Substitutions in a minibinder against a bacterial DUF6883 domain-containing protein

An arginine on a helix of the target, a bacterial DUF6883 domain-containing protein, meets both acidic and aliphatic side chains of a 71-residue helical minibinder. It belongs to a largely basic site that also presents several aromatic rings.

Target sequence: MRLPHGDQAIVEMVKLQEYCLSPTHPRGRHKARVFAAVLGITADNAEILRDALLRAALAGDAILTSQDAFGQRYVIDFQMQGPRGTAIVRSAWIVRTGEHIPRLTSCYVR

Starting binder sequence: QEEEFYFYYFFFEDVKAIARAAGDKDLYFEADEIQDDLVTAKDQGNYEAFQDIVSKTYEKIKKLALELLNQ

Structure prediction before any mutation:
């Protein structure tokens, strides 16, 4: 299915640069290492990942993974090419209760 | 490895349920993010990352969840 309102999806650069692609984040560094090694994506060229995530939010196949009092959660797997190669990226999204716009919560190379 | 993964996966699922019942959004989303990090490590076959995450989060989150249950 399509991500609800995926054309208005939010991908915060801070989420990418300070978590998913951060080599110093206590937990995100494990994601960042793989992004750099496999795709050549780091905090310095995070726009490549942001643009791919926005394309995935618009046109990718979303799977509803859970819903509860805080919102509905979706996963989109998509293939992307970076400077070092191609990989499948899993992205996680939330539509918070009382909102309609999906927000990126995390992503990693599969 | 797989039994250890499910132990911590469901541990953080329980923390999310406790936080949800208490209305504690901060604990809920922190537990949710840690659980996602564990799923990531498992999906990537990265046991070192899995152990690193558990060692840094389990005791702290357990303490916070128990404090909510004792309110």
């Amino acid at each position: 299915m399509r991500l609800p309102h995926g054309d208005q999806a939010i991908v915060e650069m801070v989420k990418l640069q300070e978590y998913c692609l951060s080599p110093t984040h206590p937990r995100g560094r494990h994601k960042a290492r793989v992004f750099a090694a496999v795709l050549g994506i780091t905090a310095d060229n995070a726009e490549i990942l942001r643009d791919a995530l926005l394309r995935a939010a618009l046109a990718g196949d979303a799977i509803l993974t859970s819903q509860d009092a805080f919102g509905q959660r979706y996963v989109i797997d998509f293939q992307m090419q970076g400077p070092r190669g191609t990989a499948i990226v899993r992205s996680a999204w939330i539509v918070r209760t009382g909102e309609h716009i999906p927000r990126l919560t995390s992503c990693y190379v599969r | 490895q797989e039994e250890e993964f499910y132990f911590y996966y469901f541990f953080f699922e329980d923390v999310k349920a406790i936080a949800r019942a208490a209305g504690d959004k901060d604990l809920y989303f922190e537990a949710d993010e840690i659980q996602d990090d564990l799923v990531t490590a498992k999906d990537q076959g990265n046991y070192e990352a899995f152990q690193d995450i558990v060692s840094k989060t389990y005791e702290k989150i357990k303490k916070l969840a128990l404090e909510l249950l004792n309110q």

All structures and binding changes described here are computed predictions, not laboratory measurements.

The binder's second helix supplies most of the starting interface, running from target Phe70 past that arginine, Arg27, to target Tyr108. Its first helix reaches target Asp68, and its third lies against target Arg29 and His30. Each step makes substitutions in the incumbent, the best binder so far, and is compared with it.

Step 1. In the second helix, lysine 25 changes to glutamate and threonine 40 to alanine. Lys25 rests against target Phe70, and Thr40 against target Lys31 and Tyr108. Bearing these substitutions, the binder is predicted to bind much more strongly, and it becomes the incumbent. Glu25 still meets Phe70, Ala40 retains Tyr108, and binder Asp37 gains packing against target Tyr19. A more acidic binder may suit this basic site, and a smaller residue 40 may let the helix settle, but the two effects are not separated.

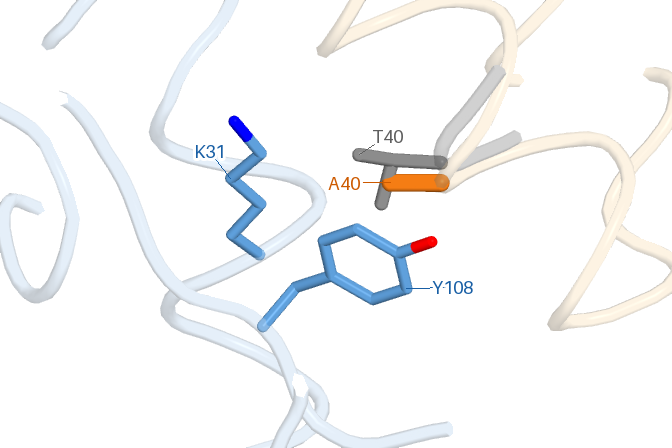
Threonine 40 to alanine beside target Lys31 and Tyr108, with the old side chain gray, the new one orange and target residues blue. The close-ups each come from a single predicted structure, whose polar contacts are dashed; the text counts only contacts that most of the models share.

Step 2. Glutamate 25 changes to methionine and phenylalanine 29 to valine. Both original residues touch target Phe70, and Phe29 also reaches target Arg73 and Ile94. What the pair does, in the prediction, is reduce binding sharply, so the incumbent stands. Met25 stays against Phe70, but Val29 has no lasting contact with the target. Valine may be too short to replace the ring, although the lost charge at position 25 could also matter.

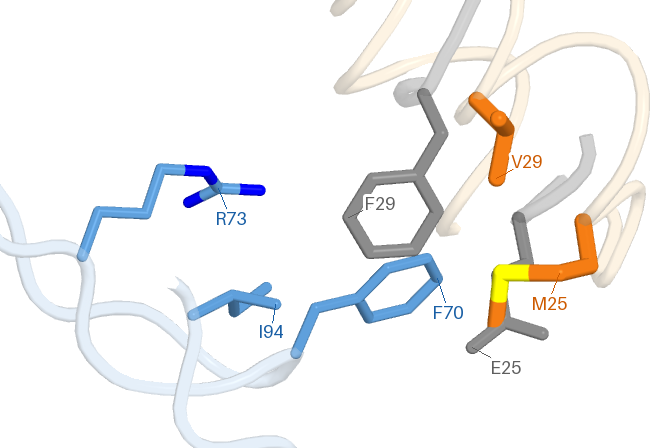
Phenylalanine 29 to valine and glutamate 25 to methionine, with target Phe70, Arg73 and Ile94.

Step 3. Midway along the second helix, aspartate 32 and glutamate 33 each change to tyrosine. Asp32 forms a salt bridge with target Arg73, while Glu33 pairs with target Lys15 and Arg27 and touches Tyr19. Following these substitutions, predicted binding is greatly reduced, and neither is kept. The variant cannot be placed reliably on the target. Exchanging carboxylates for bulky neutral rings probably removes charge pairing and may crowd the interface.

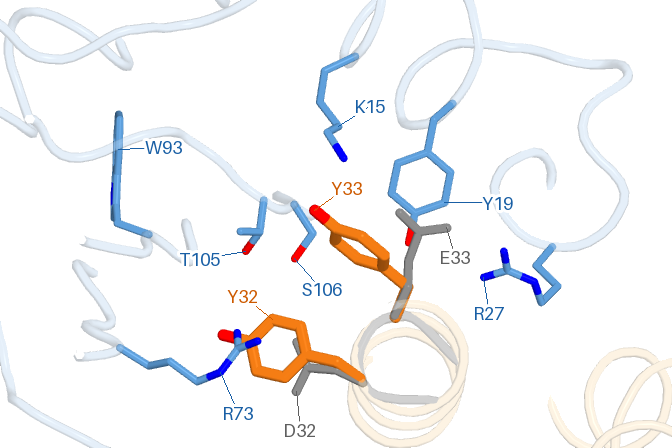
Aspartate 32 and glutamate 33 to tyrosine, laid onto the earlier design's pose near target Lys15, Tyr19, Arg27 and Arg73.

Step 4. Aspartate 37 changes to glutamine and alanine 40 to tyrosine. Asp37, in the second helix, hydrogen-bonds to target Tyr19 and bridges to target Arg27 and Lys31; Ala40 touches target Tyr108. The computed call for this pair is that binding is far down, and the incumbent remains. No dependable bound arrangement emerges. Either the missing charge or the much larger side chain at position 40 could be responsible.

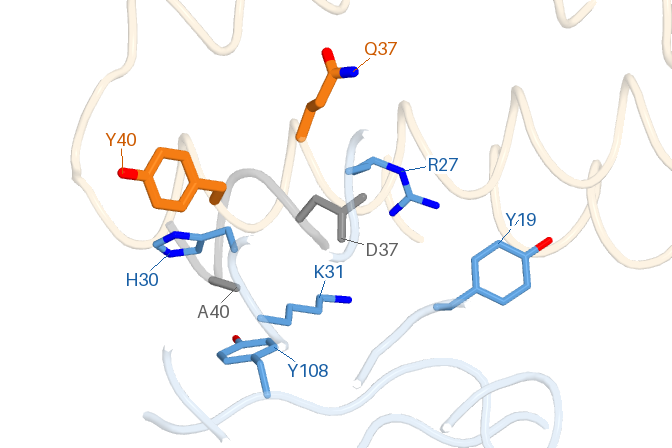
Aspartate 37 to glutamine and alanine 40 to tyrosine, with target Tyr19, Arg27, Lys31 and Tyr108.

Step 5. Arginine 20 changes to valine and tyrosine 28 to serine. From the first helix, Arg20 pairs with target Asp68 and touches Ala69 and Phe70; from the second, Tyr28 hydrogen-bonds to the same aspartate and leans on Phe70. With these substitutions, modelled binding suffers badly, and the variant is set aside. Its position on the target is uncertain. Shortening both side chains plausibly leaves too little to cover this patch.

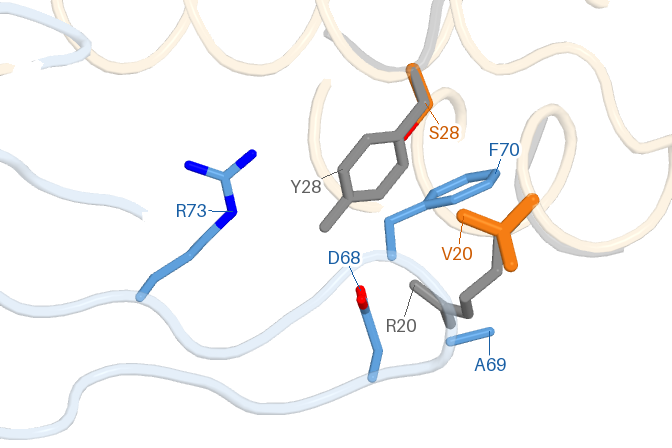
Arginine 20 to valine and tyrosine 28 to serine, laid onto the earlier design's pose near target Asp68, Ala69, Phe70 and Arg73.

Step 6. Arginine 20 changes to valine alone, replacing the side chain that meets target Asp68, Ala69 and Phe70. With this substitution engineered in, the target is expected to find the binder a tighter partner, and Val20 is carried forward. Valine gives up the salt bridge but still touches Phe70, where a compact nonpolar group may fit better than a long cation. The comparison points to serine 28 as the source of the loss in step 5.

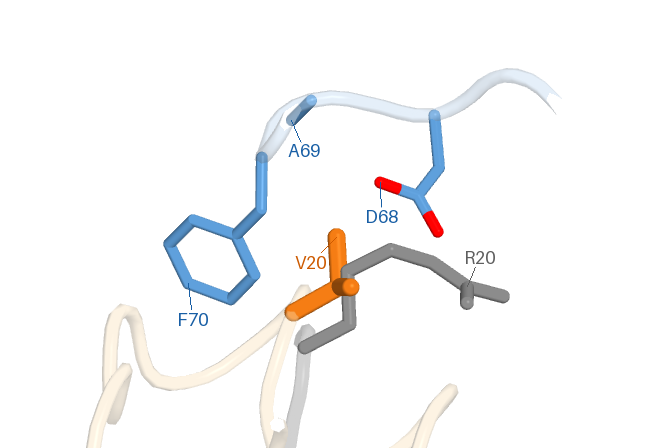
Arginine 20 to valine, with target Asp68, Ala69 and Phe70.

Step 7. Valine 39 changes to serine and asparagine 46 to aspartate. Val39, in the second helix, only grazes target Tyr108, and Asn46, in the following loop, just reaches target Arg33. Bearing both substitutions, the binder is predicted to bind more strongly and becomes the incumbent. Asp46 forms a salt bridge with Arg33, Ser39 stays marginal, and binder Asp36 gains packing against target Ser106 and Tyr108. The new charge pair is a plausible cause, though neither substitution is tested alone.

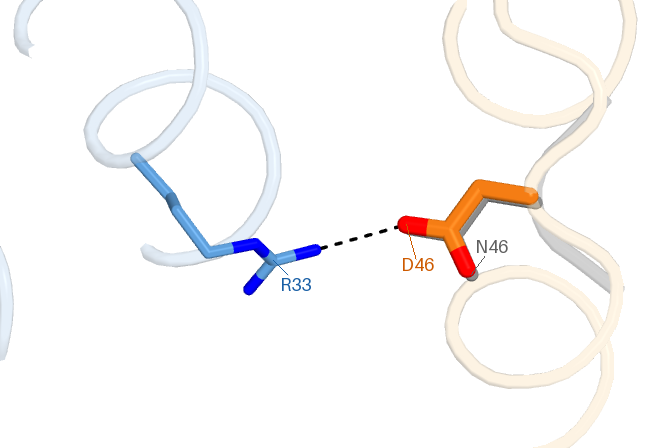
Asparagine 46 to aspartate, with target Arg33.

Step 8. Aspartate 36 changes to isoleucine. This second-helix aspartate pairs with target Lys31, hydrogen-bonds to target Ser106 and lies against Tyr108. What the substitution does is leave predicted binding about as it was, and it is not adopted. Ile36 loses the polar interactions but still contacts Ser106 and Tyr108, so nonpolar packing may compensate.

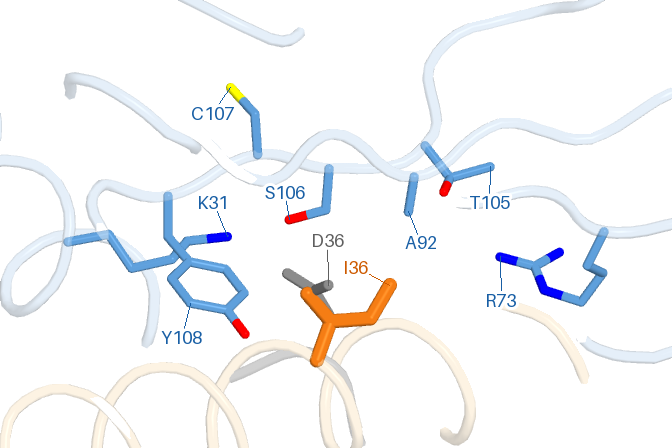
Aspartate 36 to isoleucine, with target Lys31, Ser106 and Tyr108.

Step 9. Phenylalanine 29 changes to histidine and leucine 64 to lysine. In this incumbent Phe29 rests on target Ile94, while Leu64, in the third helix, has no persistent target contact. Following these substitutions, computed binding is essentially unaltered, and the incumbent stays. His29 brushes target Arg73 and Ile94, and Lys64 remains outside the interface. Close packing against Ile94 therefore appears dispensable.

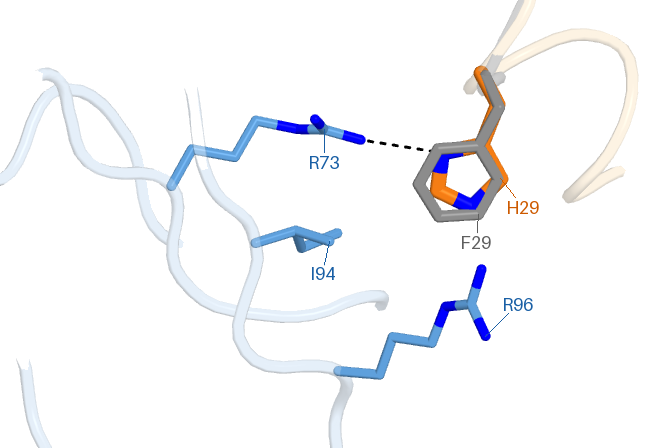
Phenylalanine 29 to histidine, with target Arg73, Ile94 and Arg96.

Step 10. Aspartate 37 changes to glutamine alone. The aspartate contacts target Tyr19, Arg27 and Lys31. The predicted call is that binding is steeply down, so Asp37 is retained. The variant has no trustworthy placement from which to read contacts. Glutamine can hydrogen-bond but is longer and neutral, which suggests that this site needs a short carboxylate. This substitution could by itself account for step 4, leaving the effect of tyrosine 40 unknown.

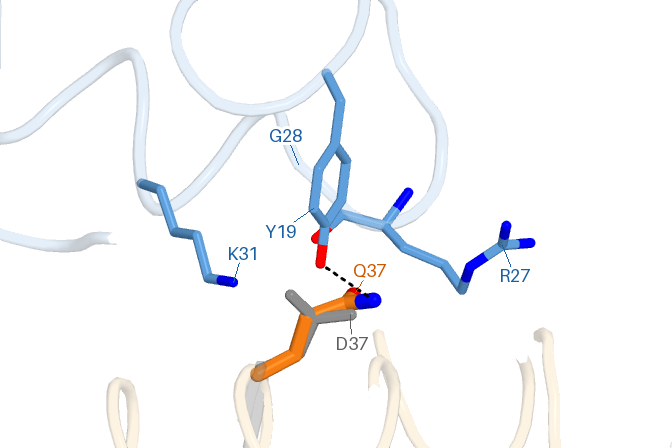
Aspartate 37 to glutamine, with target Tyr19, Arg27 and Lys31.

Step 11. Glutamate 25 changes to aspartate and alanine 49 to leucine. Glu25 touches target Phe70, and Ala49, in the third helix, touches target His30. As for this pair, predicted binding suffers heavily, and both are dropped. The new residues keep those partners, but binder Glu33 loses its bridge to target Lys15, and packing lapses between binder Asp37 and target Tyr19 and between binder Ala40 and target Lys31. The larger leucine may displace the binder, although the shorter acid cannot be excluded as the cause.

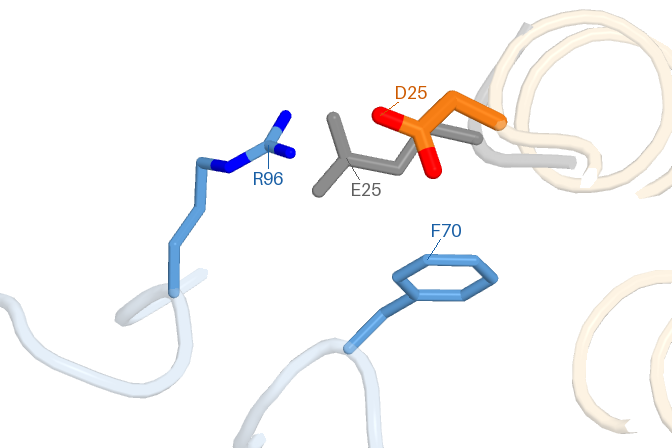
Glutamate 25 to aspartate, with target Phe70 and Arg96.

Step 12. Aspartate 36 changes to isoleucine and lysine 56 to valine. Asp36 meets target Lys31, Ser106 and Tyr108, while Lys56, in the third helix, sits near the similarly charged target Arg29. With both engineered in, the target is expected to find the binder a largely unchanged partner, and the incumbent holds. Ile36 packs as in step 8, and Val56 skims target Pro26 and Arg27. Removing the like-charge pairing brings no evident gain, perhaps because a flexible lysine pays little for it.

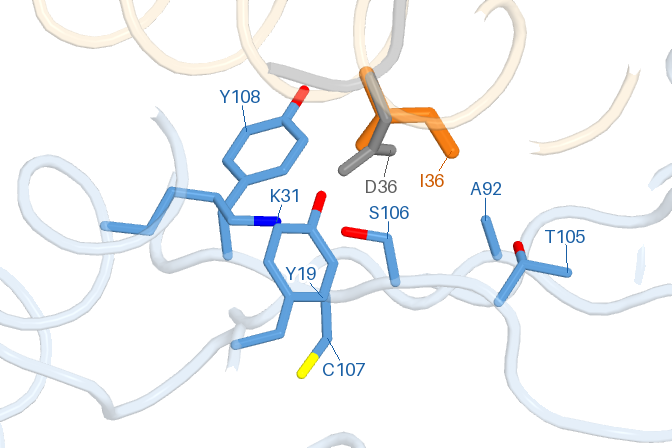
Aspartate 36 to isoleucine, with target Tyr19, Lys31, Ser106 and Tyr108.

Step 13. Phenylalanine 29, which lies against target Ile94, changes to histidine alone. Bearing this substitution, the binder is predicted to bind with about the same strength, and Phe29 stays. His29 lightly touches target Arg73 and Ile94, while binder Tyr28 gains contact with Arg73. This suggests that lysine 64 masks no substantial effect in step 9.

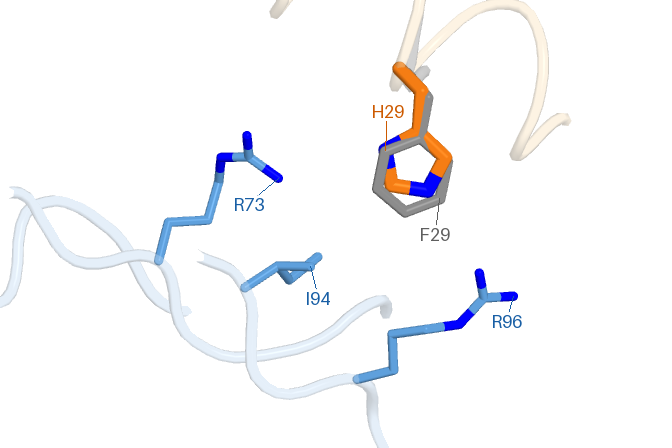
Phenylalanine 29 to histidine, beside target Arg73, Ile94 and Arg96.

Step 14. Alanine 40, now in contact with target Lys31 and Tyr108, changes to glycine. The effect is to leave modelled binding much as it was, and alanine is kept. Gly40 hardly reaches Tyr108. Binder Asp36 switches its salt bridge from target Lys31 to Arg73, binder Asp43 loses its hydrogen bond to Tyr108, and binder Gln44 gains one to the backbone of target Arg110. These exchanges may roughly cancel.

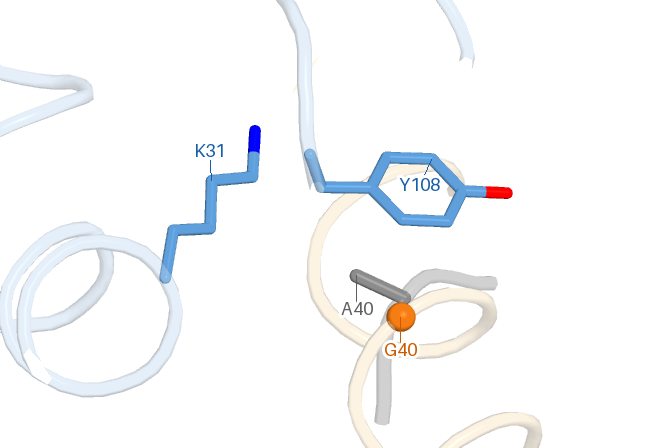
Alanine 40 to glycine, with target Lys31 and Tyr108.

Step 15. Phenylalanine 29 changes to histidine and glutamine 51 to lysine. Phe29 meets target Ile94, whereas Gln51, in the third helix, has no regular partner on the target. Following these substitutions, predicted binding is practically unaltered, and neither is adopted. His29 and binder Tyr28 both hydrogen-bond to target Arg73, which may only offset the lost packing. Lys51 does not engage the target.

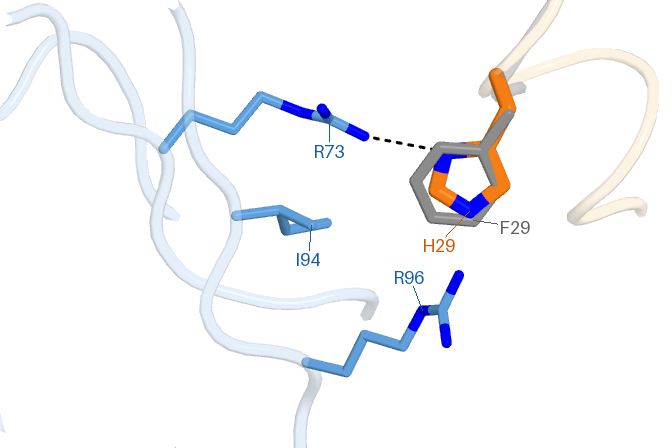
Phenylalanine 29 to histidine, near target Arg73, Ile94 and Arg96.

Step 16. Aspartate 43, late in the second helix, changes to valine. The aspartate hydrogen-bonds to target Tyr108 and forms a salt bridge with target Arg110. The computed call is that binding is flat, so the incumbent continues. Val43 simply rests against Arg110. Polar contacts at this end of the interface may be worth little because water competes for them.

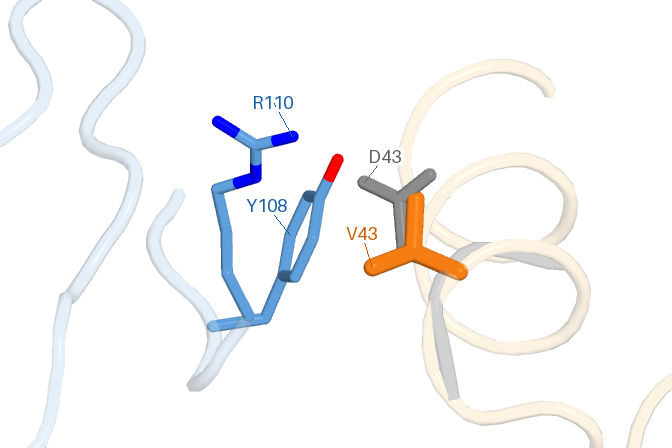
Aspartate 43 to valine, with target Tyr108 and Arg110.

Step 17. Tyrosine 28 changes to arginine and aspartate 32 to lysine. Tyr28 contacts target Asp68 and Phe70, and Asp32 pairs with target Arg73. With this pair, predicted binding suffers severely, and the variant is discarded. Its bound position is unresolved. Added positive charge near Arg73 is probably repulsive, but loss of the aromatic ring may also contribute.

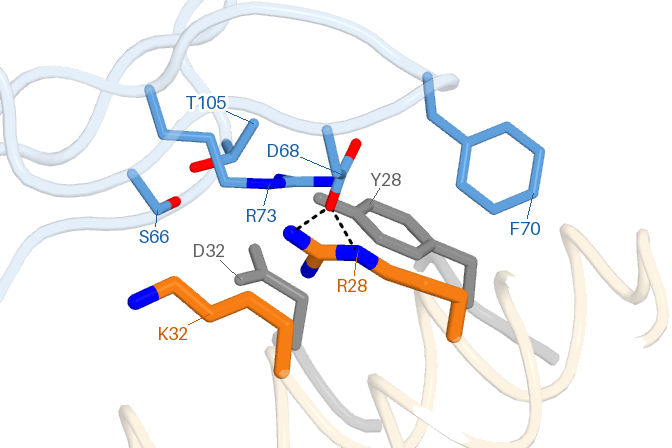
Tyrosine 28 to arginine and aspartate 32 to lysine, with target Asp68, Phe70 and Arg73.

Step 18. Tyrosine 28 changes to phenylalanine and lysine 56 to isoleucine. Tyr28 hydrogen-bonds to target Asp68 and touches Phe70, and Lys56 lies near target Arg29. With both engineered in, the target is expected to find the binder an about equal partner, and the incumbent is retained. Phe28 lies against Asp68 and Phe70 without the hydrogen bond, and Ile56 meets target Pro26. Taken with the serine variant, this suggests that the ring matters more than its hydroxyl, unless Ile56 compensates.

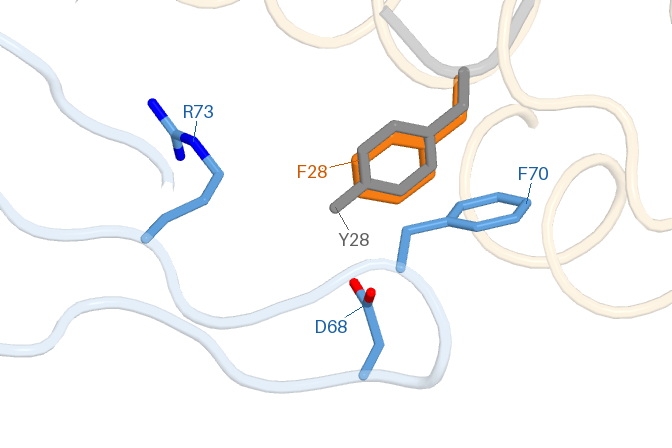
Tyrosine 28 to phenylalanine, with target Asp68, Phe70 and Arg73.

The best design overall is the incumbent from step 7, which carries arginine 20 to valine, lysine 25 to glutamate, valine 39 to serine, threonine 40 to alanine and asparagine 46 to aspartate. Its interface is modelled with confidence, and it is predicted to bind much more strongly than the starting binder.

Final binder sequence: QEEEFYFYYFFFEDVKAIAVAAGDEDLYFEADEIQDDLSAAKDQGDYEAFQDIVSKTYEKIKKLALELLNQ

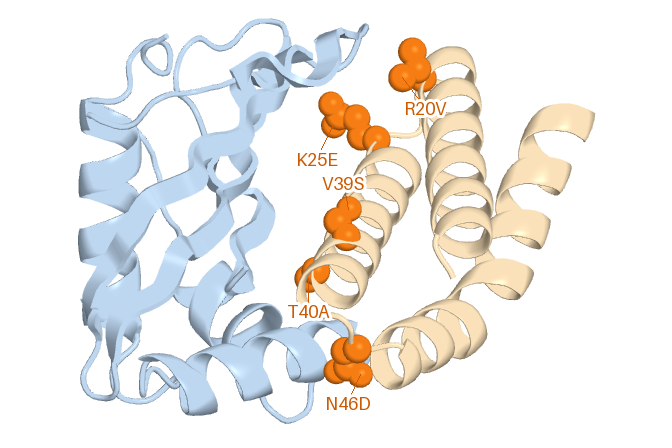
The whole final complex, with the target pale blue, the binder pale orange and side chains that differ from the start as orange spheres.

The predictions favor a binder that lays an acidic helix along the target's basic surface. The clearest requirement is aspartate at binder position 37, facing target Tyr19, Arg27 and Lys31. Acids at 32 and 33, facing target Arg73, Lys15 and Arg27, also appear important, and glutamate at 25 and aspartate at 46 accompany gains, though all of these rest on paired substitutions. Around target Phe70, the predictions favor valine over arginine at binder position 20 and an aromatic ring at 28, with either phenylalanine or histidine at 29. A small residue at 40 suits the space beside target Tyr108.

Binder positions 36, 43 and 56 accept branched nonpolar side chains with little predicted change, so not every salt bridge is essential. The predictions most directly disfavor glutamine at 37 and serine at 28. On the weaker evidence of paired substitutions, they also argue against tyrosines at 32 and 33, positive charges at 28 and 32, valine at 29 with methionine at 25, and leucine at 49 with aspartate at 25.